# Minibinder mutants against a Caldisphaera TRASH domain-containing protein

The target is a TRASH domain-containing protein from Caldisphaera.

Target sequence: MVKQEYECIVCGKKFNEGQGIVLTKGSLKLTFHSSKCVSKFFKLYLERLDESCSEKSARDLIKELEKIREEKQKQTKKVIS

Starting binder: LDLRLLNPPRVRIDGDRVTMRFNIQLGSRRYYVEDTFGISPNELRNLRRFLRDQLEFSIMLAVALILGFRVRFLSNEPSLRGRTPRVRPQ

Predicted complex (target, then binder):
């Protein structure tokens, strides 16, 4: 009688409980009407993670190494004085 | 990205519970993934068809489990509470 209505986050197709796939992680809820939409989402997600994590990680490491070198310079100045 | 199943997905049905098992290559690592949840006859028909006919879906479902997602296949029947999937590197 009462059915919960869902919307696919990939294609926007609406569907009722009785079909579809829901994936959750913490507060994140992903609703899909079909297995093909699940596949499309995760392919795009992995693609974005690979690009974002690789570049961001490199930039973060560069900044961290700069901080370490700056701290060593400060320590050297203290010893000299 | 090296992403592939190492063997066909395995599905075991115990009454109203289903266990899915995957062995998957993801990048330089290999994972064993296992998840158990309640399932209705309608959900089971869809799950078997998706896993049989859609290799990409099987791979991406395993990836989702590795990333810490929990899966629910929607049905009109109440499903049992989900369990923490078992994910371990090989």
């Amino acid at each position: 009688m009462v059915k919960q209505e869902y919307e696919c986050i990939v294609c926007g197709k609406k569907f009722n409980e009785g079909q579809g796939i829901v994936l959750t992680k913490g507060s994140l809820k992903l609703t899909f009407h079909s297995s093909k939409c699940v596949s499309k989402f995760f392919k795009l997600y992995l693609e974005r993670l690979d690009e974002s994590c690789s570049e961001k990680s490199a930039r973060d490491l560069i900044k961290e190494l700069e901080k370490i070198r700056e701290e060593k310079q400060k320590q050297t100045k203290k010893v000299i004085s | 990205l090296d992403l592939r199943l190492l063997n066909p997905p395995r599905v075991r049905i115990d009454g109203d519970r289903v266990t899915m098992r995957f062995n998957i290559q993801l990048g330089s690592r290999r994972y064993y993934v296992e998840d158990t949840f309640g399932i209705s006859p309608n959900e089971l028909r869809n799950l078997r068809r998706f896993l049989r006919d859609q290799l990409e879906f099987s791979i991406m479902l395993a990836v989702a489990l590795i990333l810490g997602f929990r899966v629910r296949f929607l049905s009109n029947e109440p499903s049992l509470r989900g369990r923490t999937p078992r994910v371990r590197p090989q």

All structures and binding outcomes here are computed predictions, and none comes from an experiment.

## Mutant 1: F69→W, F73→M

Put simply, F69→W with F73→M is predicted to loosen the binder's hold. Binder loop residue F69 nestles among the target's L23, T24, K25, L28, L30 and F42, and tryptophan keeps these while adding Y45. On the binder's fifth strand, M73 gives up target I21 and only grazes G20, and binder L74 loses its backbone hydrogen bond to G20. A loosened strand may explain the loss. The starting design remains the template.

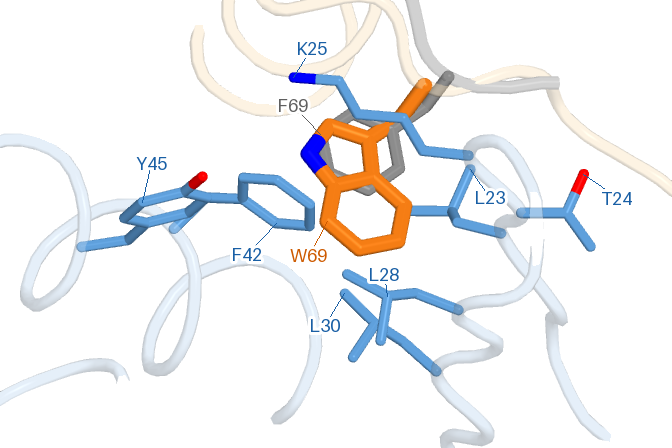
F69→W among target L23, L28, L30, F42 and Y45, with the old side chain gray, the new one orange and target residues blue. Each close-up shows one of several predicted models, with close polar atoms joined by dashes; the text goes by what most predictions agree on, which may be fewer bonds.

## Mutant 2: F69→R, L74→F

The call for F69→R with L74→F is that predicted binding is sharply down. No reliable complex emerges. Arginine would bring a charge into a largely hydrophobic site, while phenylalanine enlarges a loop residue that rests against target Y6 and V22. Either could be responsible.

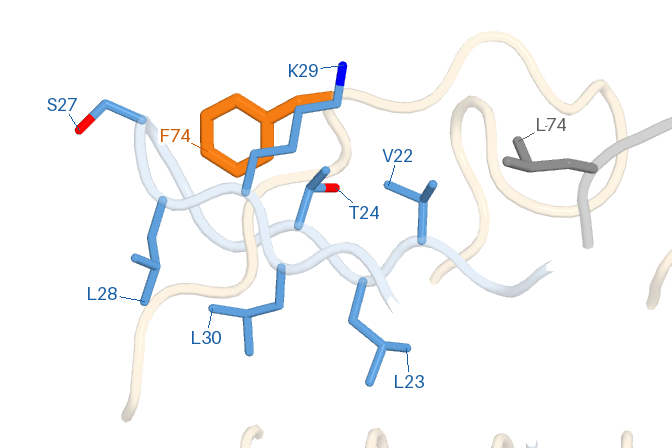
L74→F laid onto the template's pose, with target V22, L23, T24 and L28.

## Mutant 3: A64→V, R72→P

A64→V with R72→P gives a large predicted affinity loss, and the binder's placement becomes uncertain. A64, on its second helix, touches target F42. Binder R72 forms a salt bridge with target E17 and a backbone hydrogen bond with V22. Proline has no amide hydrogen and fits strands poorly, so it plausibly disrupts this pairing, though valine may contribute.

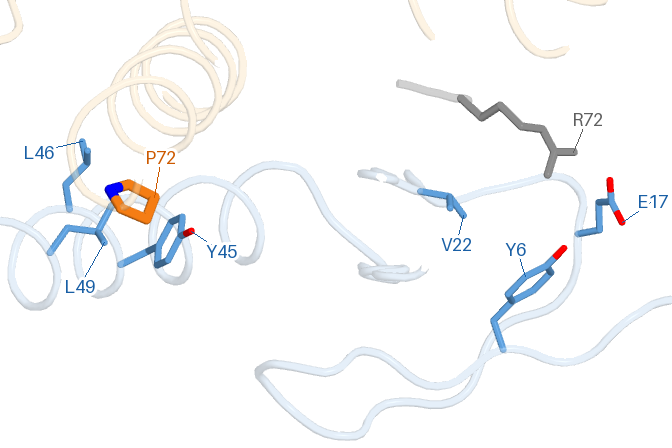
R72→P overlaid on the template's pose, with target Y6, E17 and V22.

## Mutant 4: L67→H, R70→F

Predicted binding after L67→H and R70→F is much weaker, with no dependable docking arrangement. In the template, helical L67 lies against target F42 and Y45, a surface that may suit a polar histidine less well. Binder R70 bonds to target T24 through the backbone, which phenylalanine could also do, so the old contacts do not explain any harm there.

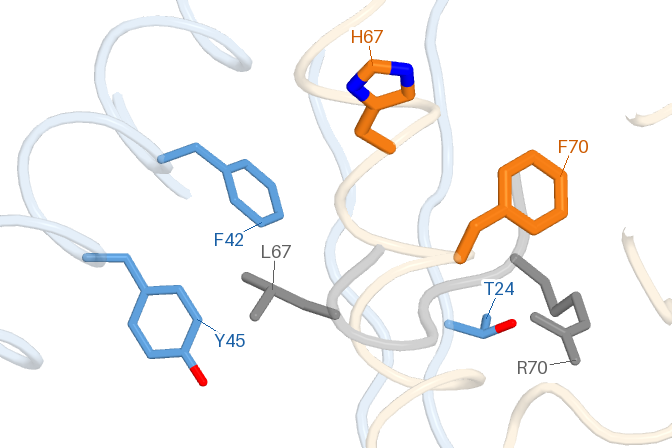
L67→H and R70→F placed on the template's pose, with target T24, F42 and Y45.

## Mutant 5: N42→M, E56→R

Consider N42→M with E56→R: the pair hurts predicted binding. Position 42, on the binder's first helix, makes no lasting contact with either side chain. On the second helix, E56 forms a salt bridge with target K43, whereas R56 keeps only its contact with S39. Putting a positive charge beside that lysine is the likeliest cost.

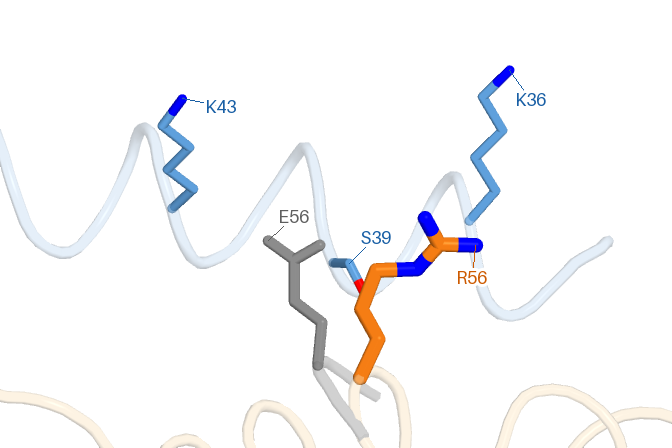
E56→R beside target K36, S39 and K43.

## Mutant 6: V71→E, R72→W

Put simply, V71→E with R72→W is expected to make the binder stick far less tightly. The modelled complex is too uncertain to read. Binder V71 covers target L23, a poor partner for a carboxylate, and W72 cannot reproduce the salt bridge to target E17. The two effects cannot be separated.

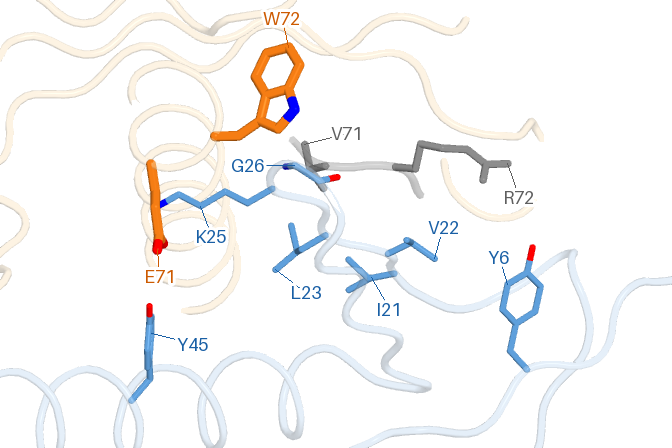
V71→E and R72→W laid onto the template's pose, with target Y6, I21, V22 and L23.

## Mutant 7: A64→Y, R72→Q

For A64→Y with R72→Q, predicted binding is up. Where alanine touches only target F42, Y64 also reaches L23 and Y45. Q72 keeps the backbone bond to target V22 without the E17 salt bridge, so that bridge appears dispensable. Binder L1 gains target L49 and binder L3 gains F42 and L46, while binder E56 loses its bridge to K43. Broader hydrophobic coverage may account for the gain, although neither mutation is tested alone. This mutant becomes the template.

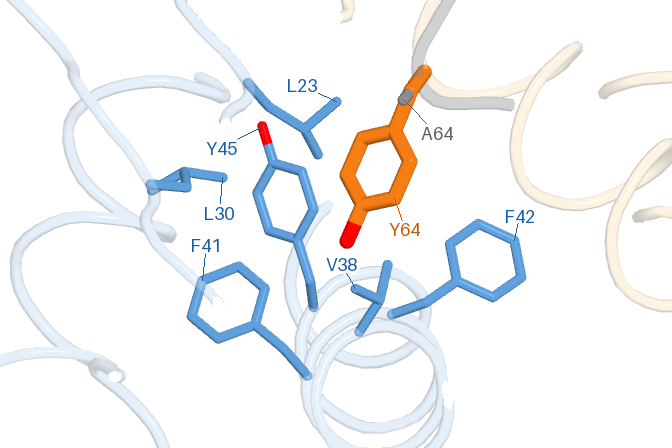
A64→Y with target L23, F41, F42 and Y45.

## Mutant 8: V71→A, L80→K

V71→A with L80→K leads to a steep drop in predicted affinity. In the template, V71 touches target L23 and loop residue L80 touches target I21. Neither replacement holds a contact, and the binder changes position. Shortening one hydrophobic side chain and charging another probably removes support along the target's strand.

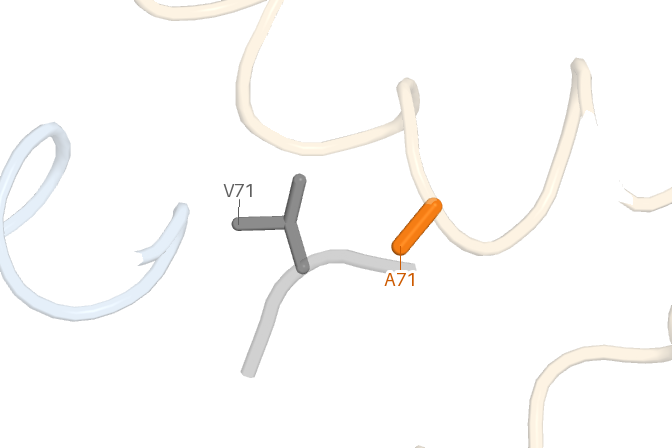
V71→A with the old binder laid onto the new pose, and no target residue close enough to draw.

## Mutant 9: L1→D, N76→Y

Binding after L1→D and N76→Y is modelled as far weaker. The binder's N-terminal L1 lies on target L46 and L49, with a backbone hydrogen bond to D50. Aspartate keeps none of this, perhaps because it suits neither the leucines nor the nearby acid. Binder loop residue 76 also loses its backbone bond to target G18, and the binder settles differently.

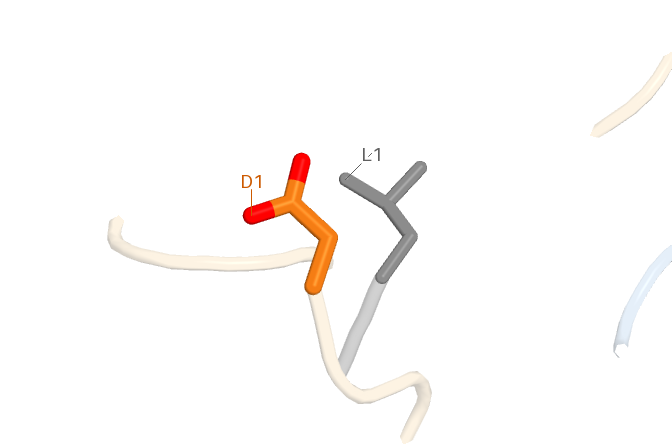
L1→D with the old binder superposed on the new pose, and no target residue near enough to show.

## Mutant 10: L1→H, R70→W

Take L1→H with R70→W: together they badly hurt predicted binding, and no trustworthy pose results. Histidine is a more polar partner than leucine for target L46 and L49. Tryptophan puts a bulky ring where the binder's backbone pairs with target T24. As in mutant 4, an aromatic at 70 accompanies a large loss, but its own role is unresolved.

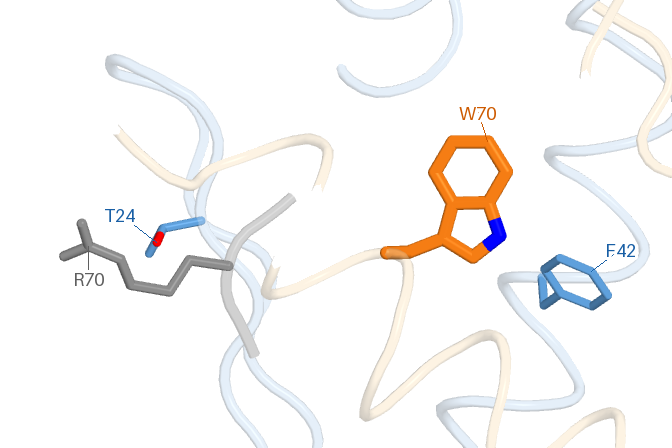
R70→W overlaid on the template's pose, with target T24 and F42.

## Mutant 11: L67→D, V71→W

In short, L67→D with V71→W is predicted to weaken the grip greatly. D67 keeps the backbone bond to target K25 and adds a salt bridge to K25 and a hydrogen bond to Y45, but surrenders leucine's packing against Y45 and L49. W71 still meets target L23, yet binder F73 loses I21 and binder L74 loses its bond to G20. The new polar contacts apparently cannot offset the lost packing and a disturbed strand.

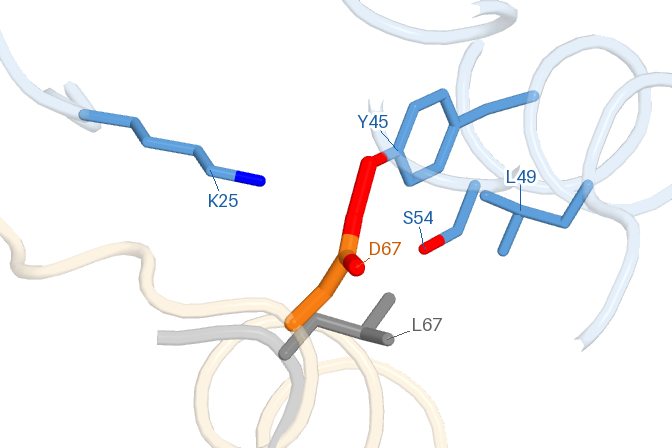
L67→D with target K25, Y45 and L49.

## Mutant 12: D2→P, Y64→A

The call for D2→P with Y64→A is that predicted binding is up. Binder D2 has no lasting contact, and P2 only brushes target D50. A64 retreats to target F42, releasing L23 and Y45, so the tyrosine is not required. Meanwhile binder L1 gains a backbone bond with target L46, binder L26 reaches that same leucine, and binder E56 regains S39. A better seated N-terminus is a possible cause, though the mutations are not isolated. This mutant becomes the template, retaining Q72.

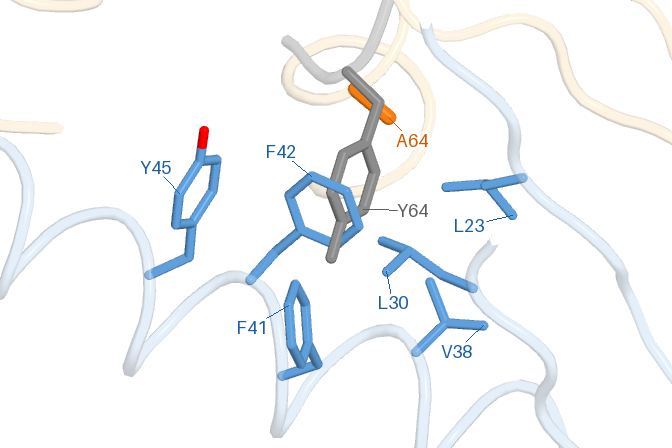
Y64→A with target L23, F41, F42 and Y45.

## Mutant 13: V63→I, Q72→E

V63→I with Q72→E yields roughly equal predicted affinity. On the binder's second helix, I63 touches target L46 just as valine does. E72 preserves the backbone bond with target V22, and binder N76 gains one with G18. Position 72 seems to work mainly through its backbone, accepting either of these similarly shaped polar side chains. The template is unchanged.

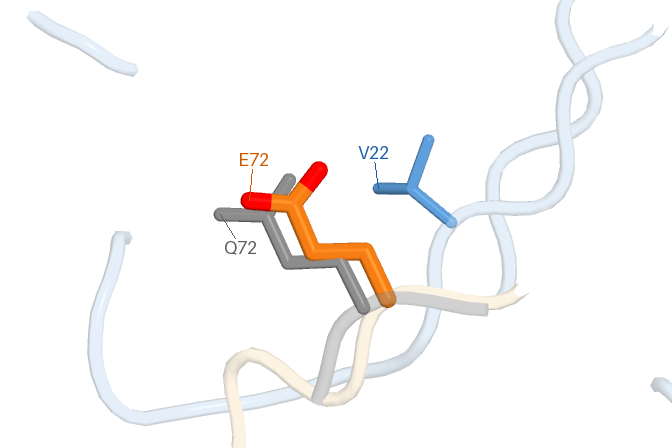
Q72→E beside target V22.

## Mutant 14: L3→G, F73→L

Predicted binding after L3→G and F73→L is much weaker. Glycine on the binder's first strand abandons target L46, and binder L1 loses its hold on L46 and D50. L73 leaves target I21 for G18 and V22 and bonds to the V22 backbone, suggesting that the strand slips. Both ends of the interface change, so the blame may be shared.

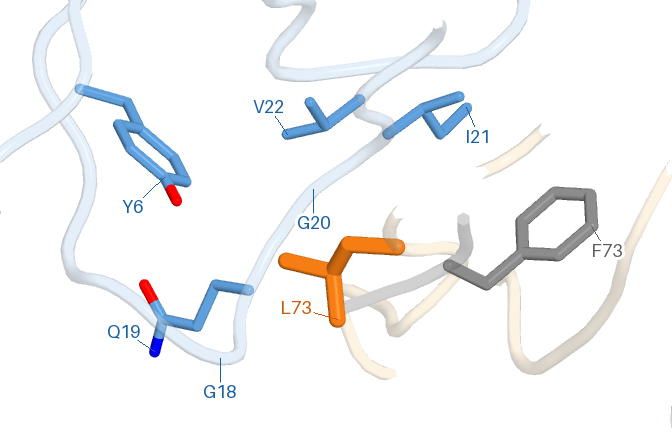
F73→L with target G18, G20, I21 and V22.

## Mutant 15: P2→E, M60→A

Consider P2→E with M60→A: predicted binding hardly changes. E2 skims target D50 as proline does, which argues against a strict need for proline. Helical M60 spans target S39, F42 and K43, while A60 touches V38 and S39, and binder E56 loses its salt bridge to K43. The contacts do not explain why these losses cost so little. The template stays.

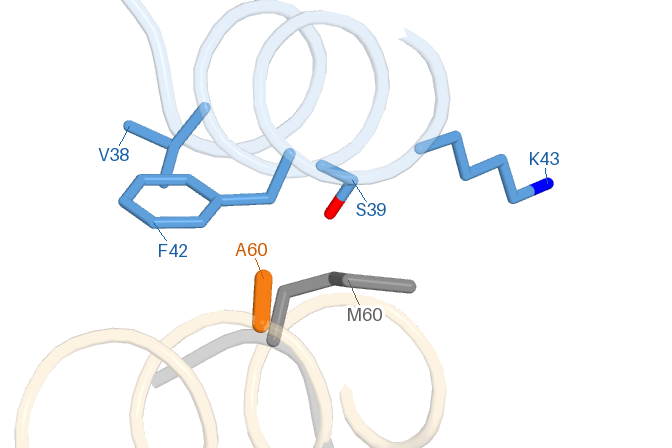
M60→A with target V38, S39, F42 and K43.

## Mutant 16: L3→P, F57→K

Put simply, L3→P with F57→K is expected to make binding far looser. P3 scarcely reaches target L46, and binder L1 again loses that leucine. On the second helix, F57 links target I21 with S35 and V38, but K57 retains only S35. A flexible, charged side chain is probably a poor substitute for a ring between the target's strand and helix.

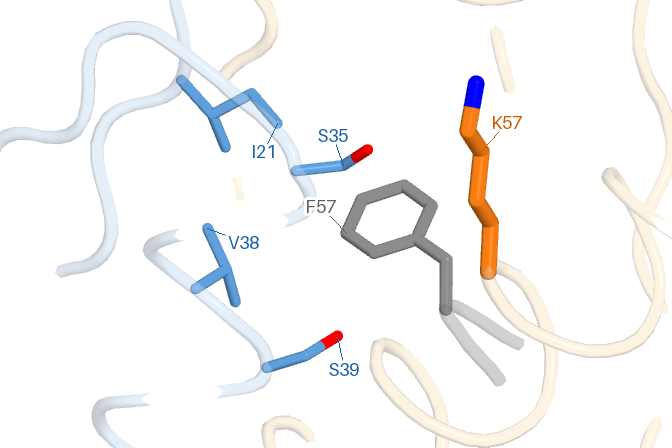
F57→K with target I21, S35, V38 and S39.

## Mutant 17: L1→Y, A64→S

For L1→Y with A64→S, predicted binding is far down. Y1 keeps target L49 and the backbone bond with L46, but loses the packing against L46 and the bond to D50. S64 still touches target F42, now bringing a hydroxyl to a hydrophobic surface. Both changes could cost something, though these modest contact differences do not fully explain so large a drop.

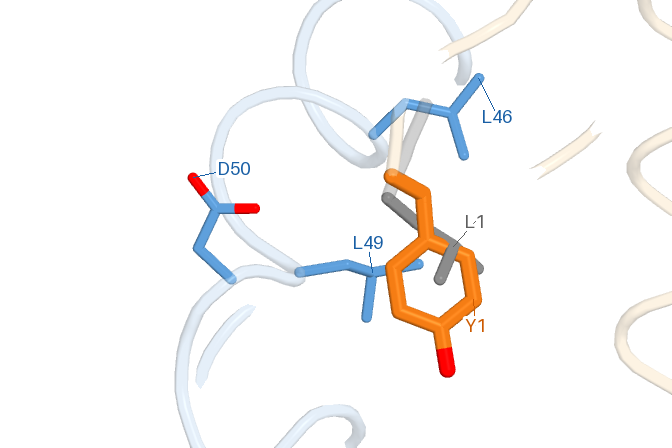
L1→Y with target L46, L49 and D50.

## The best design

Mutant 12 is the best overall, with a confidently modelled interface and much stronger predicted binding than the start. Because position 64 returns to alanine, it differs from the start only by D2→P and R72→Q.

Final binder: LPLRLLNPPRVRIDGDRVTMRFNIQLGSRRYYVEDTFGISPNELRNLRRFLRDQLEFSIMLAVALILGFRVQFLSNEPSLRGRTPRVRPQ

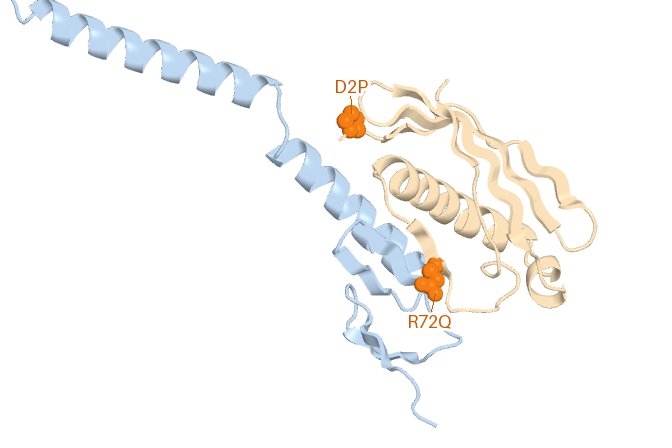
The whole final complex, with the target pale blue, the binder pale orange and the side chains that differ from the start as orange spheres.

## What this target wants from a binder

The predictions favor a binder that pairs with the target's strand while covering the hydrophobic face of its helix. Every mutant carries two mutations, so preferences at single positions are inferences.

Along the strand, binder positions 70, 72 and 74 make backbone bonds to target T24, V22 and G20. Between them, the predictions favor a compact hydrophobic V71 on target L23 and an aromatic F73 on I21. Glutamine or glutamate suits 72, with no need for a salt bridge. Proline or tryptophan at 72 and aromatics at 70 appear only in mutants with large predicted losses.

Across the helix and the adjoining strands, the favored binder side chains are hydrophobic: F57 between target I21 and V38, L67 against Y45 and L49, and F69 among L23, L28, L30 and F42. At the N-terminus, L1 and L3 cover target L46, and every mutant replacing either fares far worse. Binder 64 accommodates alanine or tyrosine, while 2, 60 and 63 also show some latitude.

The predictions weigh against charging the hydrophobic positions, trading their packing for polar bonds, or placing arginine at binder 56 beside target K43.